# Designing a minibinder against an AbiQ-like protein

The target is an AbiQ-like protein (lactococcal phage abortive infection protein family) from Glaesserella parasuis; the sequence shown may be one domain of it.

Target sequence: MKQELQLKLCRINPEYTKFLHSIDTRISPEKELDKNKRRIFVGVVLTINHISYFAPLSSAPNTKNNKKPFDKRFVIKITTGFDNKKTIAGIKLNNMFPVLDTVIEDIDLTKEFEEEHKYASLLMKEMLFINNPINQRKIKEKATKVYSKAINKKDNFEQYCCNFKLLEEYYQGFEKSQ

Starting binder, 75 residues: DDDDDEDIMNFMRQIRRYILLLAEMYEAVKKKAKKGGGDGSKKKKKMLKELKKLIKELKKELKKLQKAMKKRQKN

Structure prediction before any mutation:
């Protein structure tokens, strides 16, 4: 049923990603930075096993940074929805991981605009992209495909993805370690 | 189908909520800009331009969705 599909932007408690890193080094811990430099994640609920997954956002490559182009096998490009067709971020589904509700940190757009309006404008454009039902379906479908191929070791997906099954086995241990 | 129509209607409601939020922020910043000067006033004027532009873009998107929904219901 559709009730478990929740796509939203959020931040995630840095202690949680540090904990997951100890299980799977493909999950990068947060650097000790200002709140505004903390990583943004997109929630993707996989209906199998009722486990919520979140995928990190990455800033778009451009001529000024040294980032490699997004890999279409794993990354959904976020574009501006105002006919600009400019890629502003990528959803890295190969780096998605299971998430406990208690580690989700909501984004307050009013506070974001007060702190830095250009960044908040970017966040709003990303929110609009993931809230568009056409894009939500594309994200869910690709997340399910990436998950399935990784656990079944198809097309070498397992070599590029987090170890989803290992993470599913241990992620709830975070609350016991608190 | 009916599920797709409901999803689009929910997205339109969300866009309306964002327009209201941006409009409230616009008015709040506008009041603060009247008291400021120098760099503070220039930064607030740039923020006002960004907010106004965003509101305009959201209203355009909302109209496109409204038109699309009416066309789906015509038959």
């Amino acid at each position: 049923m559709k009730q478990e599909l929740q796509l939203k932007l959020c931040r995630i408690n840095p202690e949680y990603t540090k904990f997951l890193h100890s299980i799977d080094t493909r999950i990068s811990p947060e650097k000790e930075l200002d709140k505004n430099k903390r990583r943004i994640f997109v929630g993707v609920v996989l209906t199998i096993n009722h486990i919520s997954y979140f995928a990190p956002l990455s800033s778009a490559p451009n001529t000024k940074n040294n980032k490699k182009p997004f890999d279409k096998r794993f990354v959904i490009k976020i574009t501006t929805g105002f006919d600009n067709k400019k890629t502003i971020a990528g959803i890295k589904l190969n780096n998605m991981f299971p998430v406990l509700d208690t580690v989700i940190e909501d984004i307050d757009l009013t506070k974001e605009f007060e702190e830095e309006h250009k960044y908040a404008s970017l966040l709003m454009k990303e929110m609009l992209f993931i809230n568009n039902p056409i894009n939500q379906r594309k994200i869910k479908e690709k997340a399910t495909k990436v998950y399935s191929k990784a656990i079944n070791k198809k097309d070498n997906f397992e070599q590029y993805c987090c170890n989803f099954k290992l993470l599913e086995e241990y992620y709830q241990g975070f609350e016991k370690s608190q | 189908d009916d599920d797709d129509d409901e999803d689009i209607m929910n997205f339109m409601r969300q866009i309306r909520r964002y327009i209201l939020l941006l409009a409230e922020m616009y008015e709040a910043v506008k009041k603060k800009a009247k008291k400021g000067g120098g760099d503070g006033s220039k930064k607030k004027k740039k923020m006002l331009k960004e907010l106004k532009k965003l509101i305009k873009e959201l209203k355009k998107e909302l109209k496109k969705l409204q038109k699309a929904m009416k066309k789906r219901q015509k038959n």

Every structure and every outcome below was computed by a structure prediction model, and none has been confirmed by experiment.

Trial 1. The edits were p.Phe11Ser/p.Lys43Leu. Binder Phe11, on the first helix, packed against target Leu128, Asn131, Asn132 and Pro133, while Lys43, on the second helix, only grazed target His117. When introduced into this binder, the pair was predicted to impair binding to the target severely, so the starting design stayed the best design so far. Ser11 hydrogen-bonded to the backbone of target Asn131, Leu43 packed on His117, and the whole binder shifted its pose. A likely reason is that a small, polar serine cannot replace the broad nonpolar surface of phenylalanine.

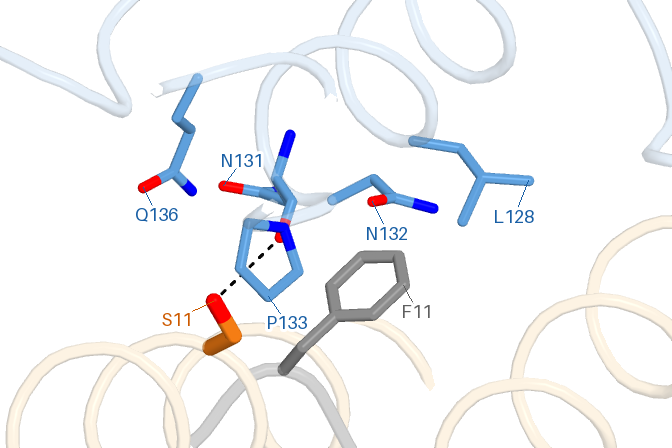
Close-up of p.Phe11Ser, with the old side chain in gray, the new one in orange, and target residues Leu128, Asn131, Asn132, Pro133 and Gln136 in blue. The close-ups each come from a single predicted structure, whose polar contacts are dashed; a bond that most other predictions lack is treated as absent in the text.

Trial 2. Next came p.Leu21Ile/p.Lys43Tyr. Leu21, on the first helix, made slight contact with target Leu109 and Thr110, and Lys43 again only grazed His117. The model rendered this binder less sticky toward the target, a plain loss, and the edits were dropped. Tyr43 did find new partners: its side chain hydrogen-bonded to the backbone of target residues Phe113 through Glu116 and packed on His117. Elsewhere, the salt bridge between binder Lys64 and target Asp83 disappeared. Losing that pairing of opposite charges may have contributed, but the contacts do not settle the matter.

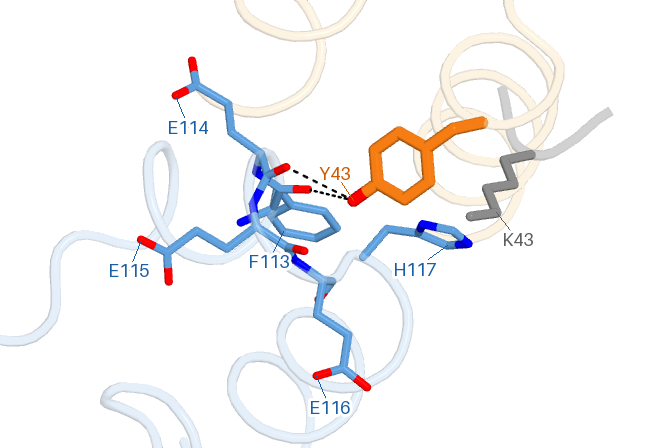
Close-up of p.Lys43Tyr, with target residues Phe113, Glu114, Glu115, Glu116 and His117 drawn.

Trial 3. This trial joined p.Asp7Tyr with p.Leu54Tyr. Asp7, near the start of the first helix, packed on target Pro133; Leu54, on the second helix, packed on target Phe113, Ser121 and Met124. If tested, the pair should come out far behind the best design so far, according to the prediction, and it was not kept. Tyr7 still packed on Pro133. Tyr54 hydrogen-bonded to Ser121 and kept Met124 but let go of Phe113, which binder Met47 also lost. Thinner nonpolar packing around Phe113 could explain the drop, though neither edit can be singled out.

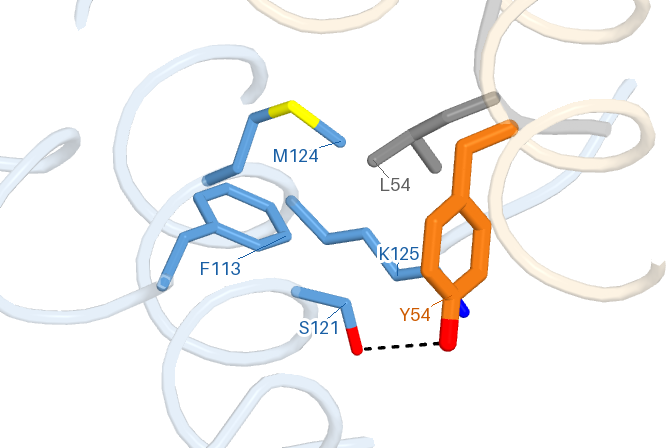
Close-up of p.Leu54Tyr, with target residues Phe113, Ser121, Met124 and Lys125 drawn.

Trial 4. Here the edits were p.Leu51Tyr/p.Glu61Asp, both on the second helix. Leu51 packed on target Phe113, and Glu61 lay loosely against target Gly81. The predicted binding outcome, with the best design so far as the point of comparison, was a gain, and both edits were carried forward. Tyr51 packed on both Phe113 and His117, and Asp61 packed on target Phe82. Binder Leu21 also settled onto Thr110 and Phe113, although Met47 lost its packing on Phe113. The larger aromatic ring at 51 probably helped by covering more of the target, but the two edits were not separated.

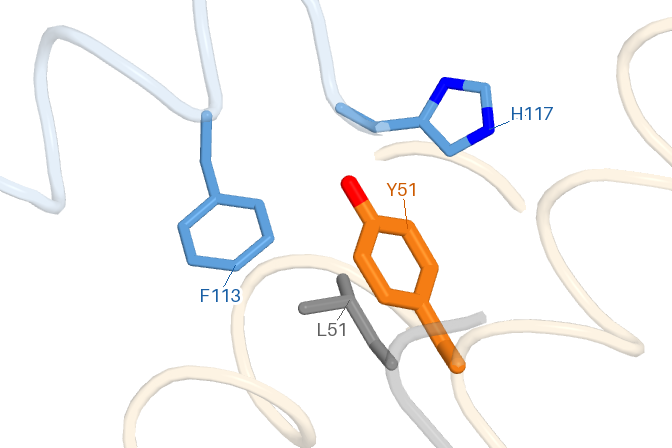
Close-up of p.Leu51Tyr, with target residues Phe113 and His117 drawn.

Trial 5. The edits were p.Phe11Asn/p.Leu21Phe. Phe11 still packed on Leu128, Asn131, Asn132 and Pro133, and Leu21 now packed on Leu109, Thr110 and Phe113. When introduced into this binder, the pair was predicted to impair binding by a wide margin, and the design from trial 4 remained in place. Phe21 kept all three of its predecessor's partners, but Asn11 had only a faint contact with Asn132. The pose shifted, and the salt bridge from binder Asp4 to target Arg137 was lost. Asparagine's small, polar side chain is a poor stand-in for phenylalanine's nonpolar bulk, which may be much of the story.

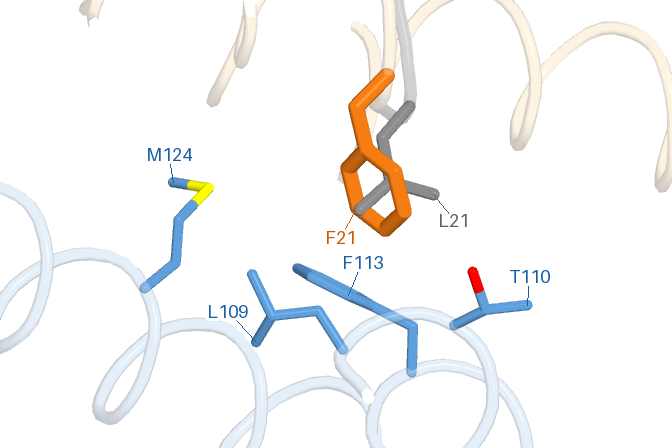
Close-up of p.Leu21Phe, with target residues Leu109, Thr110, Phe113 and Met124 drawn.

Trial 6. Two first-helix positions changed: p.Ile15Pro/p.Tyr18His. Ile15 had little contact with target Leu128, whereas Tyr18 packed on Leu109, Met124, Met127 and Leu128. The edits rendered the binder much less sticky toward the target in the prediction, and they were discarded. Pro15 packed on Leu128, and His18 kept every partner except Met127. Since most local contacts survived, they do not explain so large a loss; proline's well-known poor fit inside a helix is one possible cause.

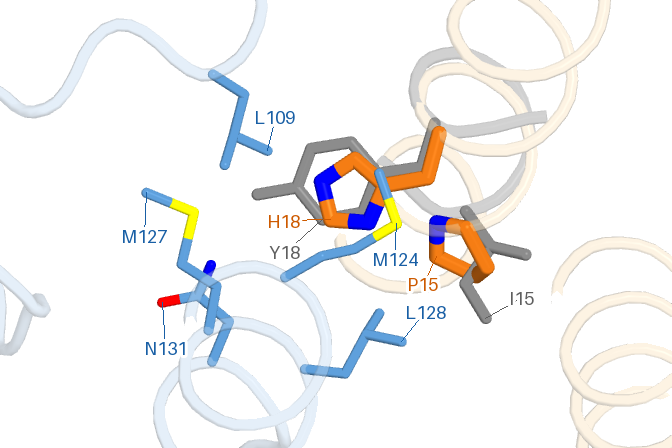
Close-up of p.Tyr18His and p.Ile15Pro, with target residues Leu109, Met124, Met127, Leu128 and Asn131 drawn.

Trial 7. The edits were p.Phe11Glu/p.Ile15Val. Phe11 held its usual place against Leu128, Asn131, Asn132 and Pro133, and Ile15 lightly touched Leu128. If tested, this version should come out far behind the best design so far, the model suggests, and it went no further. No dependable placement of the binder emerged, so there are no new contacts to read. One plausible reason is the negative charge that glutamate brings to a spot beside nonpolar Leu128 and Pro133.

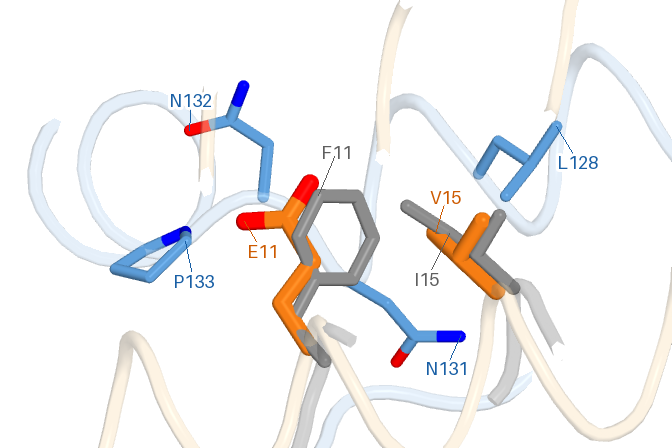
Close-up of p.Phe11Glu and p.Ile15Val, with target residues Leu128, Asn131, Asn132 and Pro133 drawn.

Trial 8. This time p.Ile8Pro was combined with p.Tyr51Ser. Ile8, on the first helix, had a marginal contact with Pro133; Tyr51 packed on Phe113 and His117. The predicted binding outcome, measured against the best design so far, was a heavy loss, and Ile8 and Tyr51 were retained. Again the model could not place the binder reliably. Serine removes the aromatic ring at 51, and proline may disturb the first helix, but the pair cannot show which mattered more.

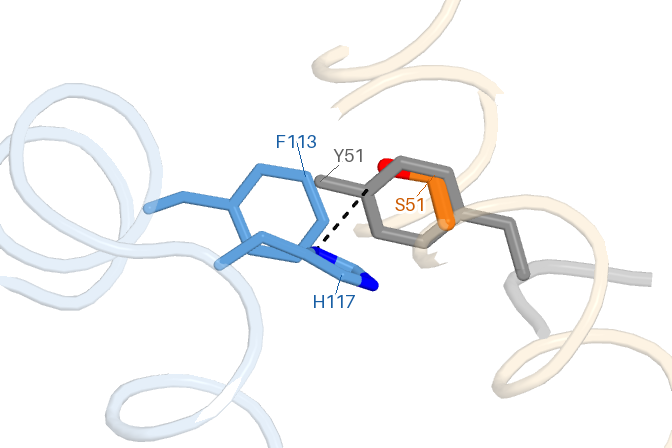
Close-up of p.Tyr51Ser, with target residues Phe113 and His117 drawn.

Trial 9. The edits were p.Tyr51Asn/p.Asp61Glu. Tyr51 packed on Phe113 and His117, and Asp61 packed on Phe82. When introduced into this binder, they were predicted to impair binding, a plain loss rather than a large one, and both were set aside. Asn51 hydrogen-bonded to His117 but no longer packed on Phe113, while Glu61 left Phe82 for a slight contact with Asn132. Binder Leu54 and Leu58 picked up some packing. That apparently did not make up for the missing aromatic ring at 51, although the change at 61 may have counted too.

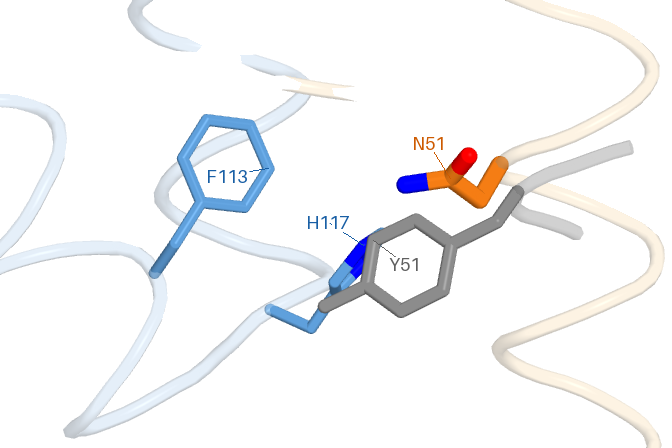
Close-up of p.Tyr51Asn, with target residues Phe113 and His117 drawn.

Trial 10. Neighboring leucines on the first helix were replaced in p.Leu21Gln/p.Leu22Ser. Leu21 packed on Leu109, Thr110 and Phe113; Leu22 packed on Phe113 and Met124. The prediction rendered the binder far less sticky toward the target, and the leucines stayed. Gln21 hydrogen-bonded to Thr110, and Ser22 made only slight contact with Met124. Two polar side chains probably gave up more nonpolar packing than one hydrogen bond could repay.

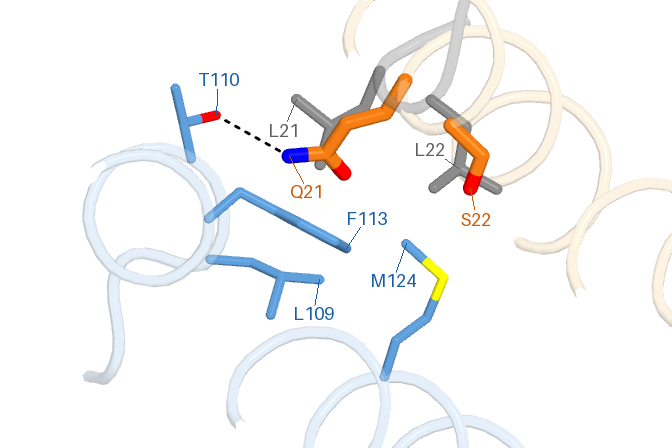
Close-up of p.Leu21Gln and p.Leu22Ser, with target residues Leu109, Thr110, Phe113 and Met124 drawn.

Trial 11. The edits were p.Phe11Ile/p.Leu58Asp. Phe11 packed on Leu128, Asn131, Asn132 and Pro133; Leu58, on the second helix, lightly touched Met124 and Leu128. If tested, the pair should come out far behind the best design so far, by the model's estimate, and neither edit was adopted. Ile11 packed only on Asn131, and Asp58 stayed beside Met124 and Leu128. Isoleucine is nonpolar but smaller than phenylalanine, and aspartate puts a charge next to nonpolar side chains; either could have contributed.

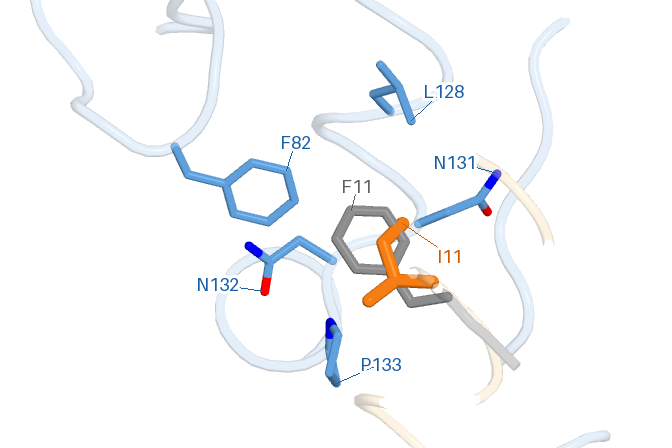
Close-up of p.Phe11Ile, with target residues Phe82, Leu128, Asn131, Asn132 and Pro133 drawn.

Trial 12. Tyrosine returned to position 54 in p.Gln14His/p.Leu54Tyr. Gln14, on the first helix, packed on Asn131, and Leu54 at this stage had only slight contact with Ser121 and Lys125. The predicted binding outcome, against the best design so far, was a wash, and the edits were not carried forward. His14 still packed on Asn131, and Tyr54 packed on and hydrogen-bonded to Ser121. With Leu54 contributing so little contact here, there was perhaps little to lose.

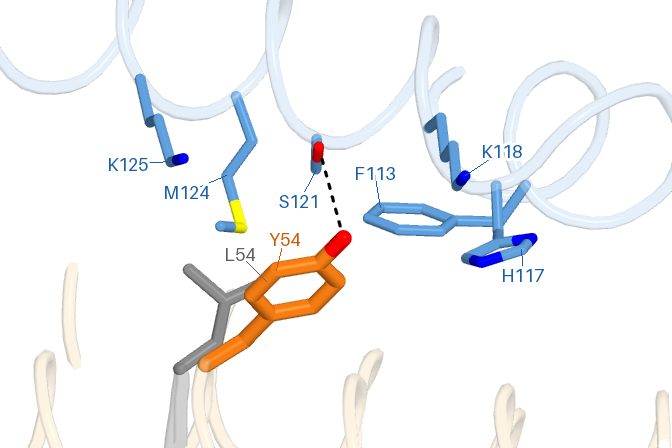
Close-up of p.Leu54Tyr, with target residues Phe113, His117, Lys118, Ser121, Met124 and Lys125 drawn.

Trial 13. The edits were p.Ile15Tyr/p.Lys46Ser. Ile15 had a slight contact with Leu128, and Lys46, on the second helix, sat near target Lys118, which carries the same positive charge. When introduced into this binder, the pair was predicted to improve binding, and both edits were carried forward. Tyr15 packed on Leu128, Ser46 hydrogen-bonded to His117, and binder Glu50 regained its hydrogen bond to Ser121. Leu21 lost its packing on Leu109, Thr110 and Phe113. A larger aromatic side chain at 15 and relief from like-charge repulsion at 46 are both reasonable explanations, not separable here.

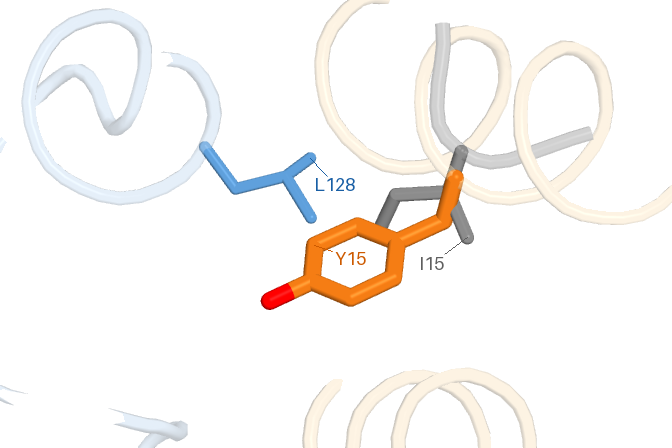
Close-up of p.Ile15Tyr, with target residue Leu128 drawn.

Trial 14. The edits were p.Gln14Asn/p.Met47Leu. Gln14 packed on Leu128 and Asn131 and hydrogen-bonded to Asn131; Met47, on the second helix, packed on His117. The model rendered this binder much less sticky toward the target, and the trial 13 design stood. Asn14 had only faint contacts with target Gln6 and Asn131, while Leu47 still packed on His117. Asparagine is shorter than glutamine, which may be why those contacts faded.

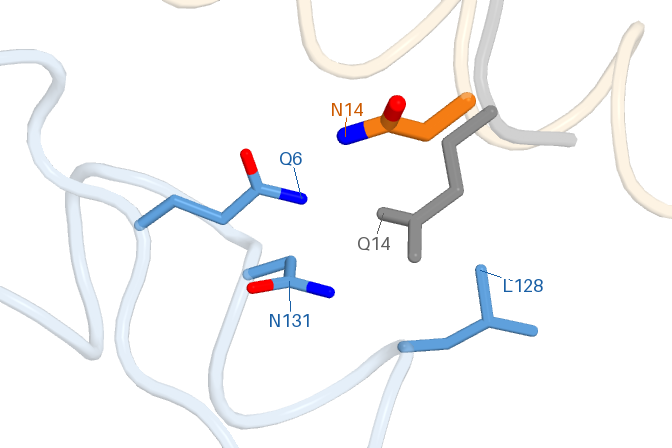
Close-up of p.Gln14Asn, with target residues Gln6, Leu128 and Asn131 drawn.

Trial 15. The edits were p.Leu21Arg/p.Leu54Ile. Leu21 made slight contact with Leu109, Thr110 and Met124, and Leu54 packed on Phe113, Ser121, Met124 and Lys125. If tested, the pair should come out far behind the best design so far, the prediction says, and it was rejected. Arg21 hydrogen-bonded to Thr110, and Ile54 kept only Phe113 and Ser121. A positive charge at 21 seems ill suited to nonpolar neighbors, though the packing lost at 54 may also have mattered.

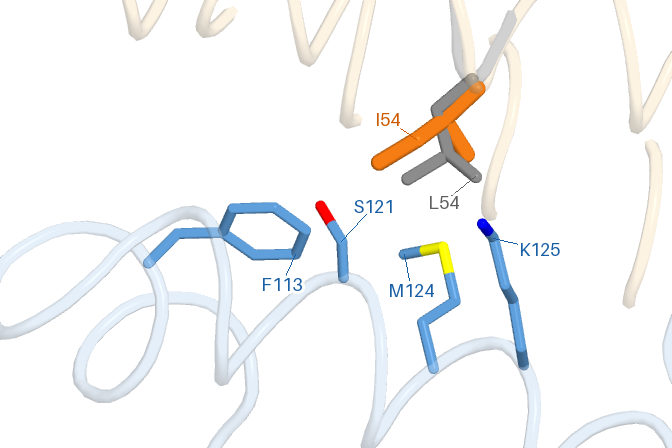
Close-up of p.Leu54Ile, with target residues Phe113, Ser121, Met124 and Lys125 drawn.

The overall best was the trial 13 design, which combines p.Ile15Tyr, p.Lys46Ser, p.Leu51Tyr and p.Glu61Asp. It was predicted to bind far better than the starting design.

Final binder: DDDDDEDIMNFMRQYRRYILLLAEMYEAVKKKAKKGGGDGSKKKKSMLKEYKKLIKELKKDLKKLQKAMKKRQKN

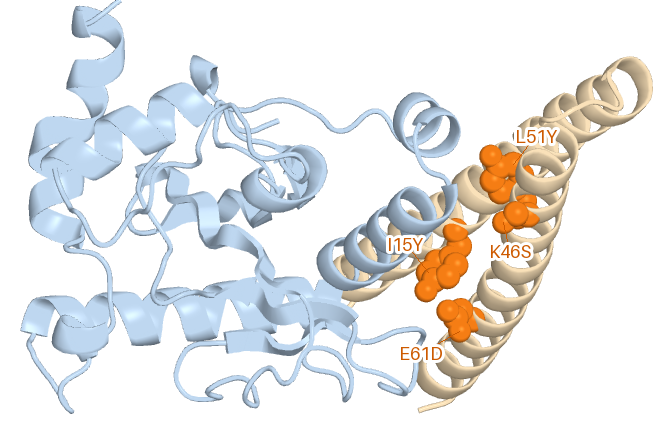
The whole final complex, with the target in pale blue, the binder in pale orange, and the side chains that differ from the start shown as orange spheres.

What does this target want from a binder? The predictions favor two helices that lay nonpolar and aromatic side chains over Phe113, Met124, Leu128 and Pro133, with polar groups placed around them. Position 11 gives the most consistent lesson: keep phenylalanine. Serine, asparagine, glutamate and isoleucine all came with large losses, though always alongside a second edit. Position 51 favors tyrosine over leucine, serine or asparagine, and position 15 favors tyrosine, with the same caution about paired edits.

Leucine remains the choice at 21 and 22. At 21, isoleucine, phenylalanine, glutamine and arginine all accompanied losses. Position 54 is less clear, since tyrosine appeared in both a large loss and a tie. Tyr18 and Leu58 belong to the same nonpolar surface, and Gln14 suits Asn131, where histidine was tolerated but asparagine was not favored.

Around the edge, charge and polarity matter. In the final model, Asp4 pairs with Arg137, Glu57 with Lys125 and Lys64 with Asp83, while Ser46 and Glu50 hydrogen-bond to His117 and Ser121. The predictions argue against polar or charged replacements in the nonpolar core, proline within the first helix, and a positive charge facing Lys118.